Designing a nanobody against a DUF2019 domain protein

How can a nanobody grip a mostly helical surface where exposed hydrophobic side chains lie among charged ones? That is the problem posed by this site on a DUF2019 domain-containing protein from Hyphomicrobiales. All structures and outcomes here are model predictions, and none has been tested in the laboratory.

Target: MTRTKLASMSVPQLVELFTAIGLNQYTARMGDDIAKYNRLFDEMTLVVGELQRRAGDQRSALIKLYDHPNIQVRLAAAKKTLALAPSQARQLIEAVAGSGQPVYAGDAGMCLWALDQGIFKPA

Starting nanobody: QVQLVESGGGLVQPGGSLRLSCAASGFTSIVYIMGWFRQDPGKEREFVAALIASDNELAYADSVKGRFTISRDNAKNTLYLQMNNPKPEDTAVYYCARFTRPPGSYTGPPEEYWGQGTQVTVSS

In silico complex, binder last:
């Protein structure tokens, strides 16, 4: 994945790519493939960075993913939009933390703790 | 038994550089966050930088952004803090920390593990 390729994509295409990466992260996480999960996170970071550099900060296009059926896609979208939609994103992260879903409840709970400690500062 | 051992502290001139290391061993709980904190005598411990272990997300205190870089070497189970262009106000004891949960634990405060600290002194 290259920045030149990302720069040529439309916002809807970048949202589709974000979603595909999140689905692959779900599979990697459930299969305990930490190396693949981390590589996919790096790719997602590039996609989010391209959305952010677009005029008007197009990360807002990820907010529609709060209703996605996959928990990894929802959680990733919420984490990446905390600076833009802090109340809505936090509510989603809280719902995941309280869901009892193994793995994801833990990730969401630690995200909330890190936010409250000032360790994680969304930008 | 769990250990975090910091190294690499010392005296540095303003505008120079220093790299801190934190070697970890004996962890059996899930590590969620690895970080660096610092403390002057008589003051509260201050956040410097952190890495979210599951996804490599990085966080920095505003006072160190652009100057310090956190990184890790998973093969060596070691966390690093690269300190570029240090200032006299960066003088402190630097601690590495890990924030963990036992398997199956999803709520409440994490377990906290701290190193013994390494002194960094930036000459004035």
């Amino acid at each position: 994945m290259t920045r030149t390729k990302l720069a040529s994509m439309s916002v809807p295409q970048l949202v589709e790519l974000f979603t595909a990466i999140g689905l692959n992260q779900y599979t990697a996480r459930m299969g305990d493939d930490i190396a693949k999960y981390n590589r996919l996170f790096d790719e997602m970071t590039l996609v989010v960075g391209e959305l952010q550099r677009r005029a008007g900060d197009q990360r807002s296009a990820l907010i529609k993913l709060y209703d996605h059926p996959n928990i990894q896609v929802r959680l990733a979208a919420a984490k990446k939009t905390l600076a833009l939609a802090p109340s809505q994103a936090r509510q989603l992260i809280e719902a995941v933390a309280g869901s009892g879903q193994p793995v994801y409840a833990g990730d969401a709970g630690m995200c909330l703790w890190a936010l409250d400690q000032g360790i994680f500062k969304p930008a | 038994q769990v250990q975090l051992v910091e190294s690499g502290g010392g005296l540095v001139q303003p505008g120079g550089s220093l790299r801190l290391s934190c070697a970890a061993s004996g962890f059996t709980s899930i590590v969620y966050i690895m970080g660096w904190f610092r403390q002057d005598p008589g003051k509260e411990r201050e956040f410097v930088a952190a890495l979210i272990a599951s996804d490599n997300e990085l966080a920095y205190a505003d006072s160190v952004k652009g100057r310090f870089t956190i990184s890790r070497d998973n093969a060596k189970n070691t966390l690093y803090l690269q300190m570029n262009n240090p200032k006299p106000e960066d003088t402190a004891v630097y601690y590495c920390a890990r924030f963990t949960r036992p398997p199956g634990s999803y709520t409440g405060p994490p377990e906290e593990y701290w190193g013994q600290g390494t002194q960094v002194t930036v000459s004035s």

Numbering is sequential along each chain, not by an antibody scheme. Every change is in the binder, and each variant is compared with the working design, the best so far.

1. Q: What do Y32T and D55L do? Y32 in CDR1 packs on target G106, D107 and M110, while D55 in CDR2 meets target F41 and forms a salt bridge with K79. A: Predicted affinity is lower. T32 only grazes target M110, and L55 rests on K79 and D107 without pairing charges. Either loss could be responsible.

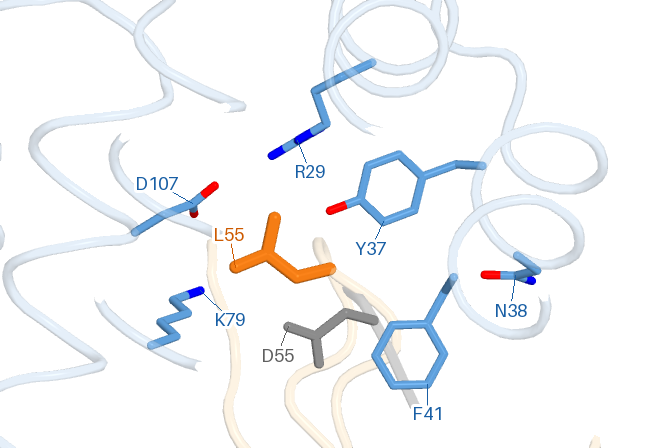
D55L near target F41, K79 and D107, with the old side chain gray, the new one orange and target residues blue. Here and below, any dashes link polar atoms that lie close in one sampled model; the text goes by what most predictions agree on, which may be fewer bonds.

2. Q: What about Y32L with E112R? Y32 lies against target G106, D107 and M110, and E112 in CDR3 brushes W113. A: The variant ranks far lower. It has no reliable modelled placement, so contacts cannot explain why.

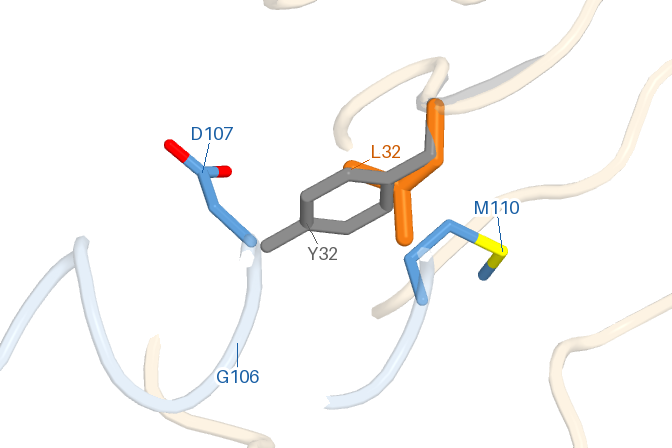
Y32L with target G106, D107 and M110.

3. Q: How do S54I and R101Y fare? S54 in CDR2 skims target R29, Y37 and D107, while R101 in CDR3 packs on M110. A: Predicted affinity is much higher, and both changes are kept. I54 packs on target R29 and D107, and Y101 spreads over G106, G109 and M110. Glycines leave a helix surface open, which probably suits a flat ring.

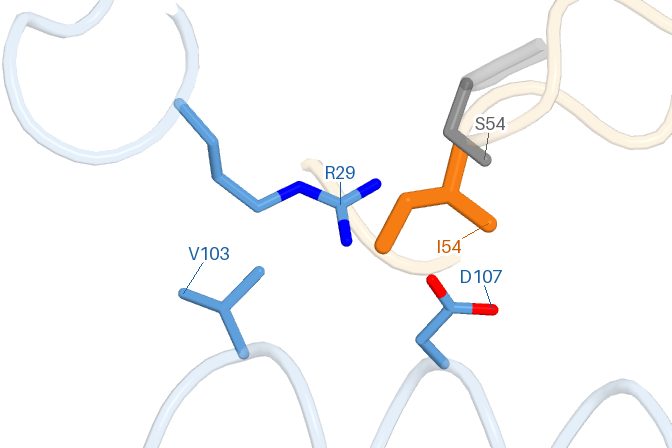
S54I beside target R29, V103 and D107.

4. Q: What follows from N56G and Y101R? N56 rests on target N38, and Y101 covers G106, G109 and M110. A: The pair underperforms badly in silico. G56 makes only glancing contact, and R101 reaches just target M110. This supports a role for the ring, though glycine may also loosen CDR2.

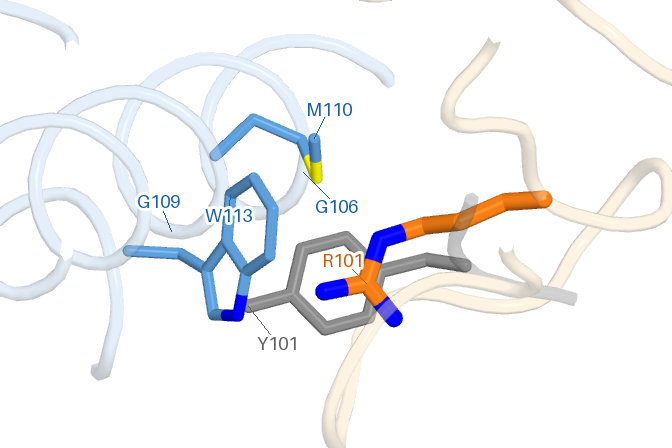
Y101R with target G106, G109, M110 and W113.

5. Q: What happens with A53G and Y106H? A53 has no lasting target contact, and Y106 in CDR3 packs on target A105 and G106. A: The variant ranks higher and becomes the working design. H106 keeps those partners and G53 grazes target D107. Binder I52 gains target I119, and I54 gains Y37 and V103, so removing a methyl group may let CDR2 settle closer.

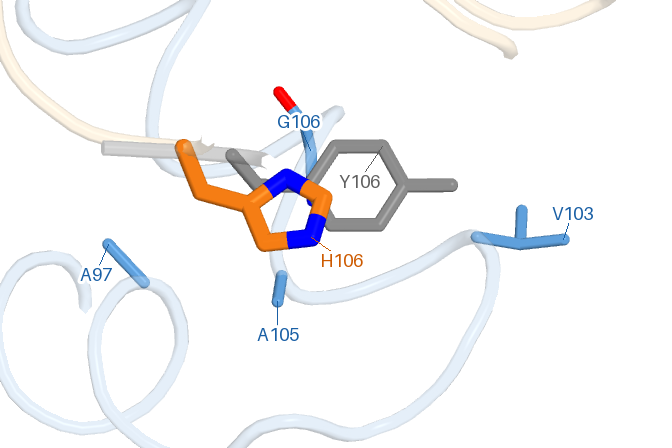
Y106H among target A97, V103, A105 and G106.

6. Q: And D55K with G108P? D55 hydrogen-bonds to target Y37, packs on F41 and pairs with K79, while G108 brushes W113. A: These are expected to hurt greatly, and no dependable pose emerges. Lysine may repel target K79, or proline may distort CDR3.

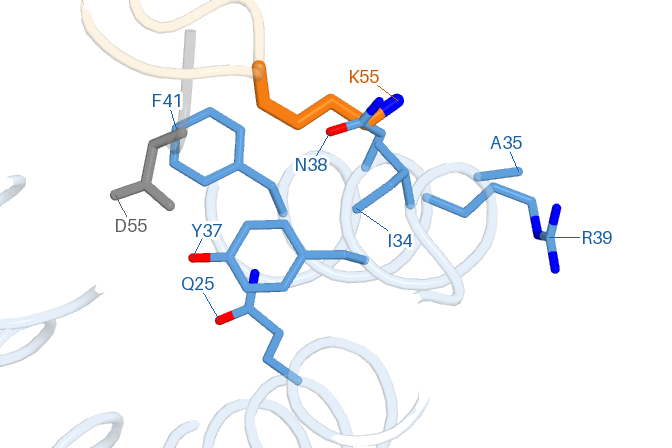
D55K laid onto the earlier design's pose, near target Y37, N38 and F41.

7. Q: Where do D55S and P110G lead? D55 engages target Y37, F41 and K79, and P110 in CDR3 lies on M110 and W113. A: Predicted affinity is far lower, with the binder's placement uncertain. Serine cannot form the salt bridge and glycine lacks proline's rigid ring, so both are plausible causes.

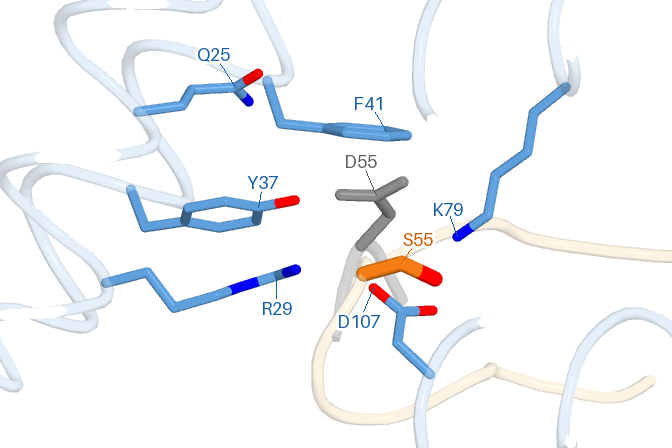
D55S near target Y37, F41 and K79.

8. Q: How do I52F and Y101N compare? I52 packs on target A114, I119 and F120, while Y101 contacts M110 and G109, hydrogen-bonding to the latter's backbone. A: They rank much lower. F52 loses target I119, and N101 trades its packing for a backbone hydrogen bond with G106. Binder I54 also loses contacts, suggesting a disturbed fit across CDR2.

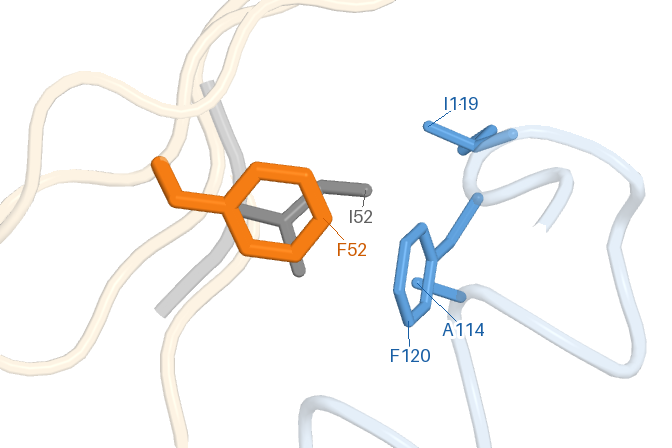
I52F with target A114, I119 and F120.

9. Q: What comes of I52L and G53A? I52 sits against target A114, I119 and F120, and G53 skims D107. A: The variant underperforms by a wide margin in silico. L52 retains only target F120 and A53 grazes N38, while binder I54 loses target V103, Y104 and its backbone hydrogen bond to D107. This loop seems sensitive to shape as well as hydrophobicity.

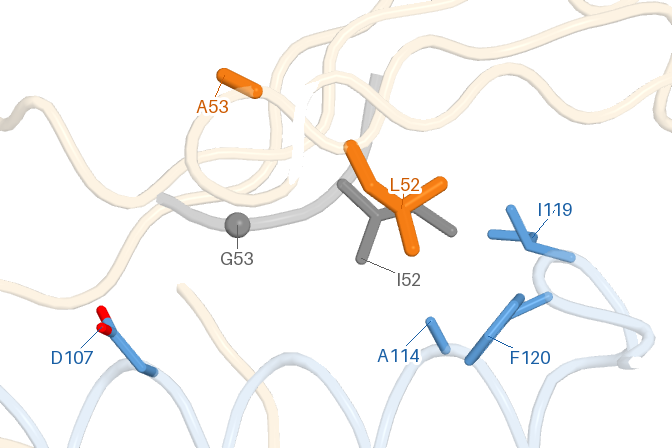
I52L and G53A near target D107, A114, I119 and F120.

10. Q: What is the effect of Y32H and P102D? Y32 now only grazes target M110, and P102 has no stable contact. A: The pair is expected to help, and both changes are carried forward. Their own contacts stay the same, but binder V31 gains target M110 and binder H106 gains target A97. The benefit may come indirectly through loop shape.

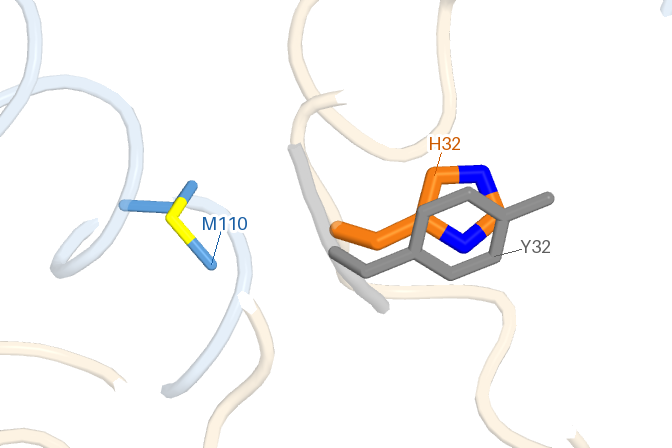
Y32H beside target M110.

11. Q: What about T100E and E111K in CDR3? T100 brushes target M110, and E111 has no persistent partner. A: Predicted affinity is about unchanged, so the working design stays. Neither new residue gains a contact, and some packing elsewhere is lost. The charges are probably tolerated because they sit at the margins.

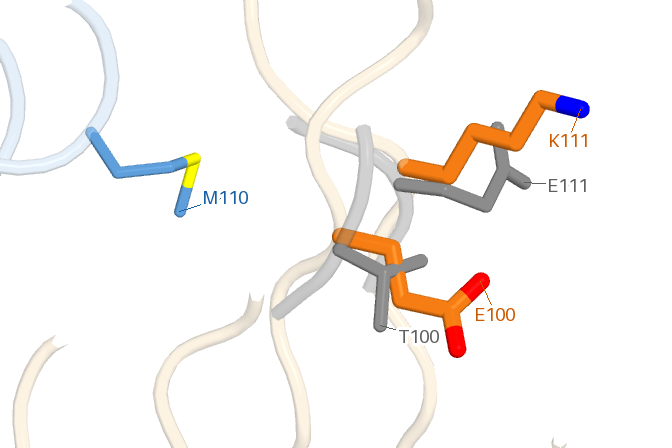
T100E and E111K with target M110.

12. Q: How do V31D and I54V fare? V31 packs on target V103, G106 and M110, while I54 meets Y37, V103, Y104 and D107. A: The variant ranks far lower. D31 forms a salt bridge with target R29, and V54 packs only on R29 and Y37. The new charge pair apparently cannot repay the lost packing and backbone hydrogen bond.

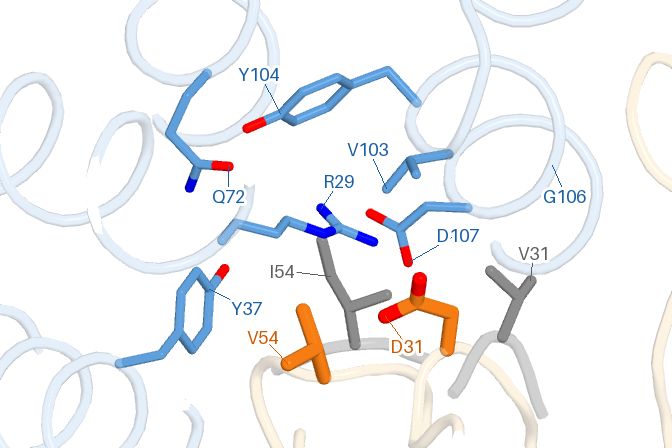
I54V and V31D near target R29, Y37, V103, Y104 and D107.

13. Q: What do H32Y and I54T bring? H32 skims target M110, and I54 nestles among Y37, V103, Y104 and D107. A: They underperform in silico. Y32 still just grazes target M110, while T54 hydrogen-bonds with R29 and D107 but leaves Y37, V103 and Y104. Polar contacts seem a poor substitute here, though the change at 32 may contribute.

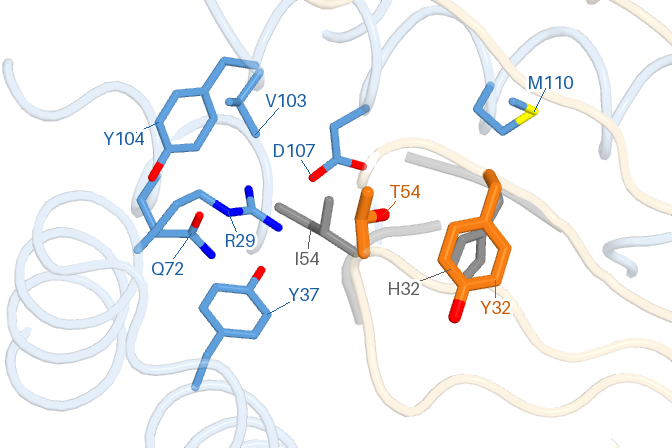
I54T and H32Y near target R29, Y37, D107 and M110.

14. Q: What happens with I33V and F99Y? I33 packs on target M110 and W113, and F99 on W113. A: The variant ranks about level and is not kept. Both replacements hold the same partners, suggesting room for closely related side chains.

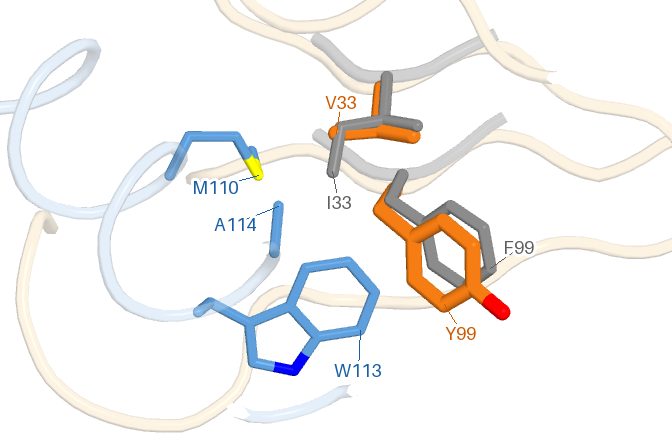
I33V and F99Y with target M110, W113 and A114.

15. Q: And A50S with P110K? Framework-adjacent A50 in CDR2 brushes target I119, and P110 rests on M110 and W113. A: Predicted affinity is much lower. S50 still grazes target I119, but K110 finds no lasting partner, and binder V31 loses its packing. A flexible, charged chain likely suits this hydrophobic patch poorly.

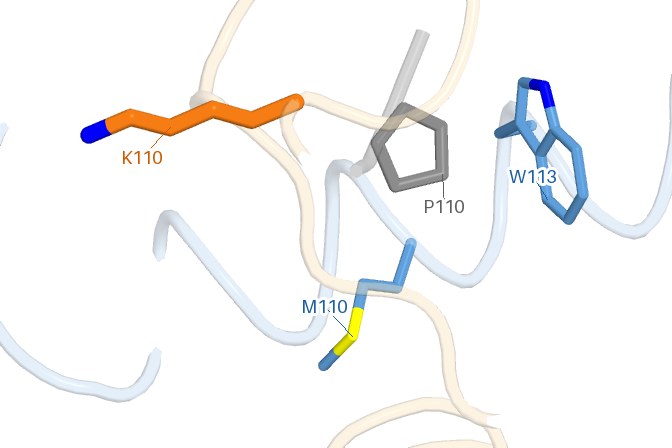
P110K beside target M110 and W113.

16. Q: What follows from I54V and E57K? I54 contacts target Y37, V103, Y104 and D107, and E57 forms a salt bridge with K80. A: The pair is expected to hurt severely, and no trustworthy pose results. Valine may underfill its site while lysine repels target K80.

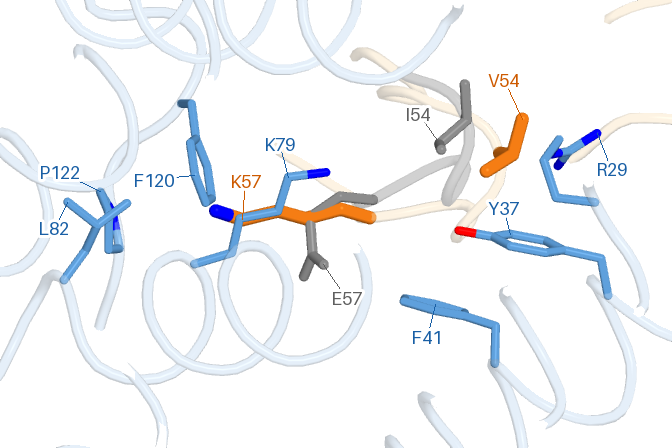
I54V and E57K laid onto the earlier design's pose, near target R29, Y37, K79 and F120.

17. Q: How do I33R and Y101S compare? I33 lies on target M110 and W113, and Y101 on G106, G109 and M110. A: They rank far lower, with no reliable placement. Both plausibly strip hydrophobic cover from target M110.

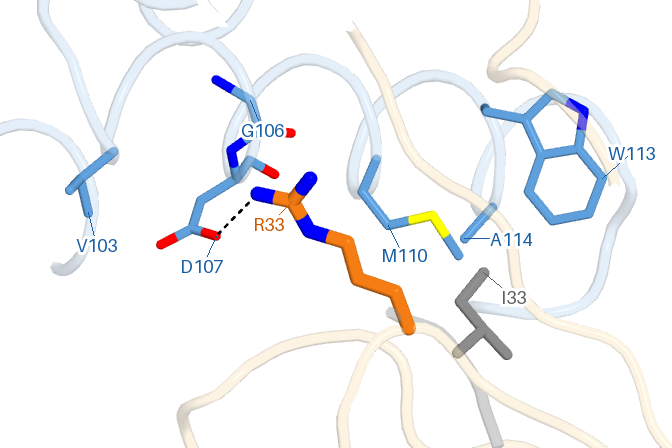
I33R near target D107, M110 and W113.

18. Q: What comes of I33P and A50G? I33 packs on target M110 and W113, and A50 skims I119. A: The variant underperforms heavily in silico, and its pose is unresolved. Proline removes a backbone hydrogen-bond donor and glycine adds flexibility, so either might unsettle the loops.

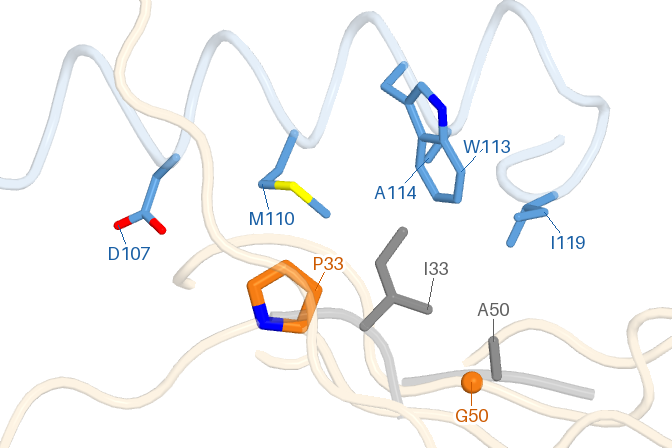
I33P and A50G near target M110, W113 and I119.

The best design overall is variant 10, carrying Y32H, A53G, S54I, R101Y, P102D and Y106H. It ranks far higher than the start, and its interface is confidently predicted.

Final nanobody: QVQLVESGGGLVQPGGSLRLSCAASGFTSIVHIMGWFRQDPGKEREFVAALIGIDNELAYADSVKGRFTISRDNAKNTLYLQMNNPKPEDTAVYYCARFTYDPGSHTGPPEEYWGQGTQVTVSS

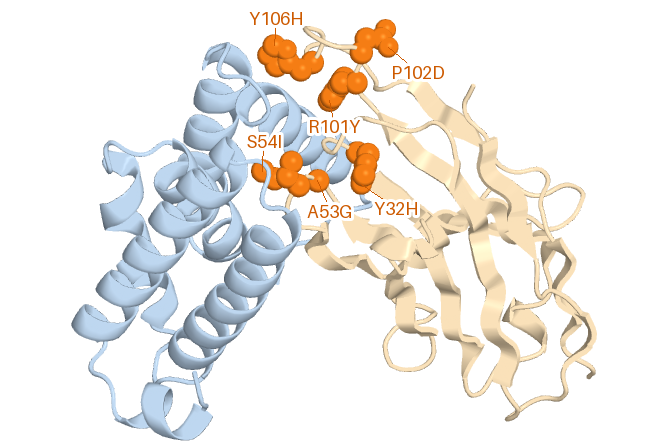
The final complex, with the target pale blue, the binder pale orange and side chains that differ from the start as orange spheres.

What does this target want from a binder? The predictions favor hydrophobic cover for target M110 and W113, supplied by binder V31, isoleucine or valine at 33, an aromatic at 99 and P110. They also favor tyrosine at 101, over target G106 and G109. In CDR2 they favor isoleucine at 52 against target A114, I119 and F120, glycine at 53, and isoleucine at 54 against target Y37, V103 and Y104. Acidic side chains at 55 and 57 complement target K79 and K80.

The predictions argue against removing or reversing those charges, putting polar residues at the packing positions, shortening I54, or reshaping I52. Since every variant combines two changes, these preferences for individual positions remain inferences.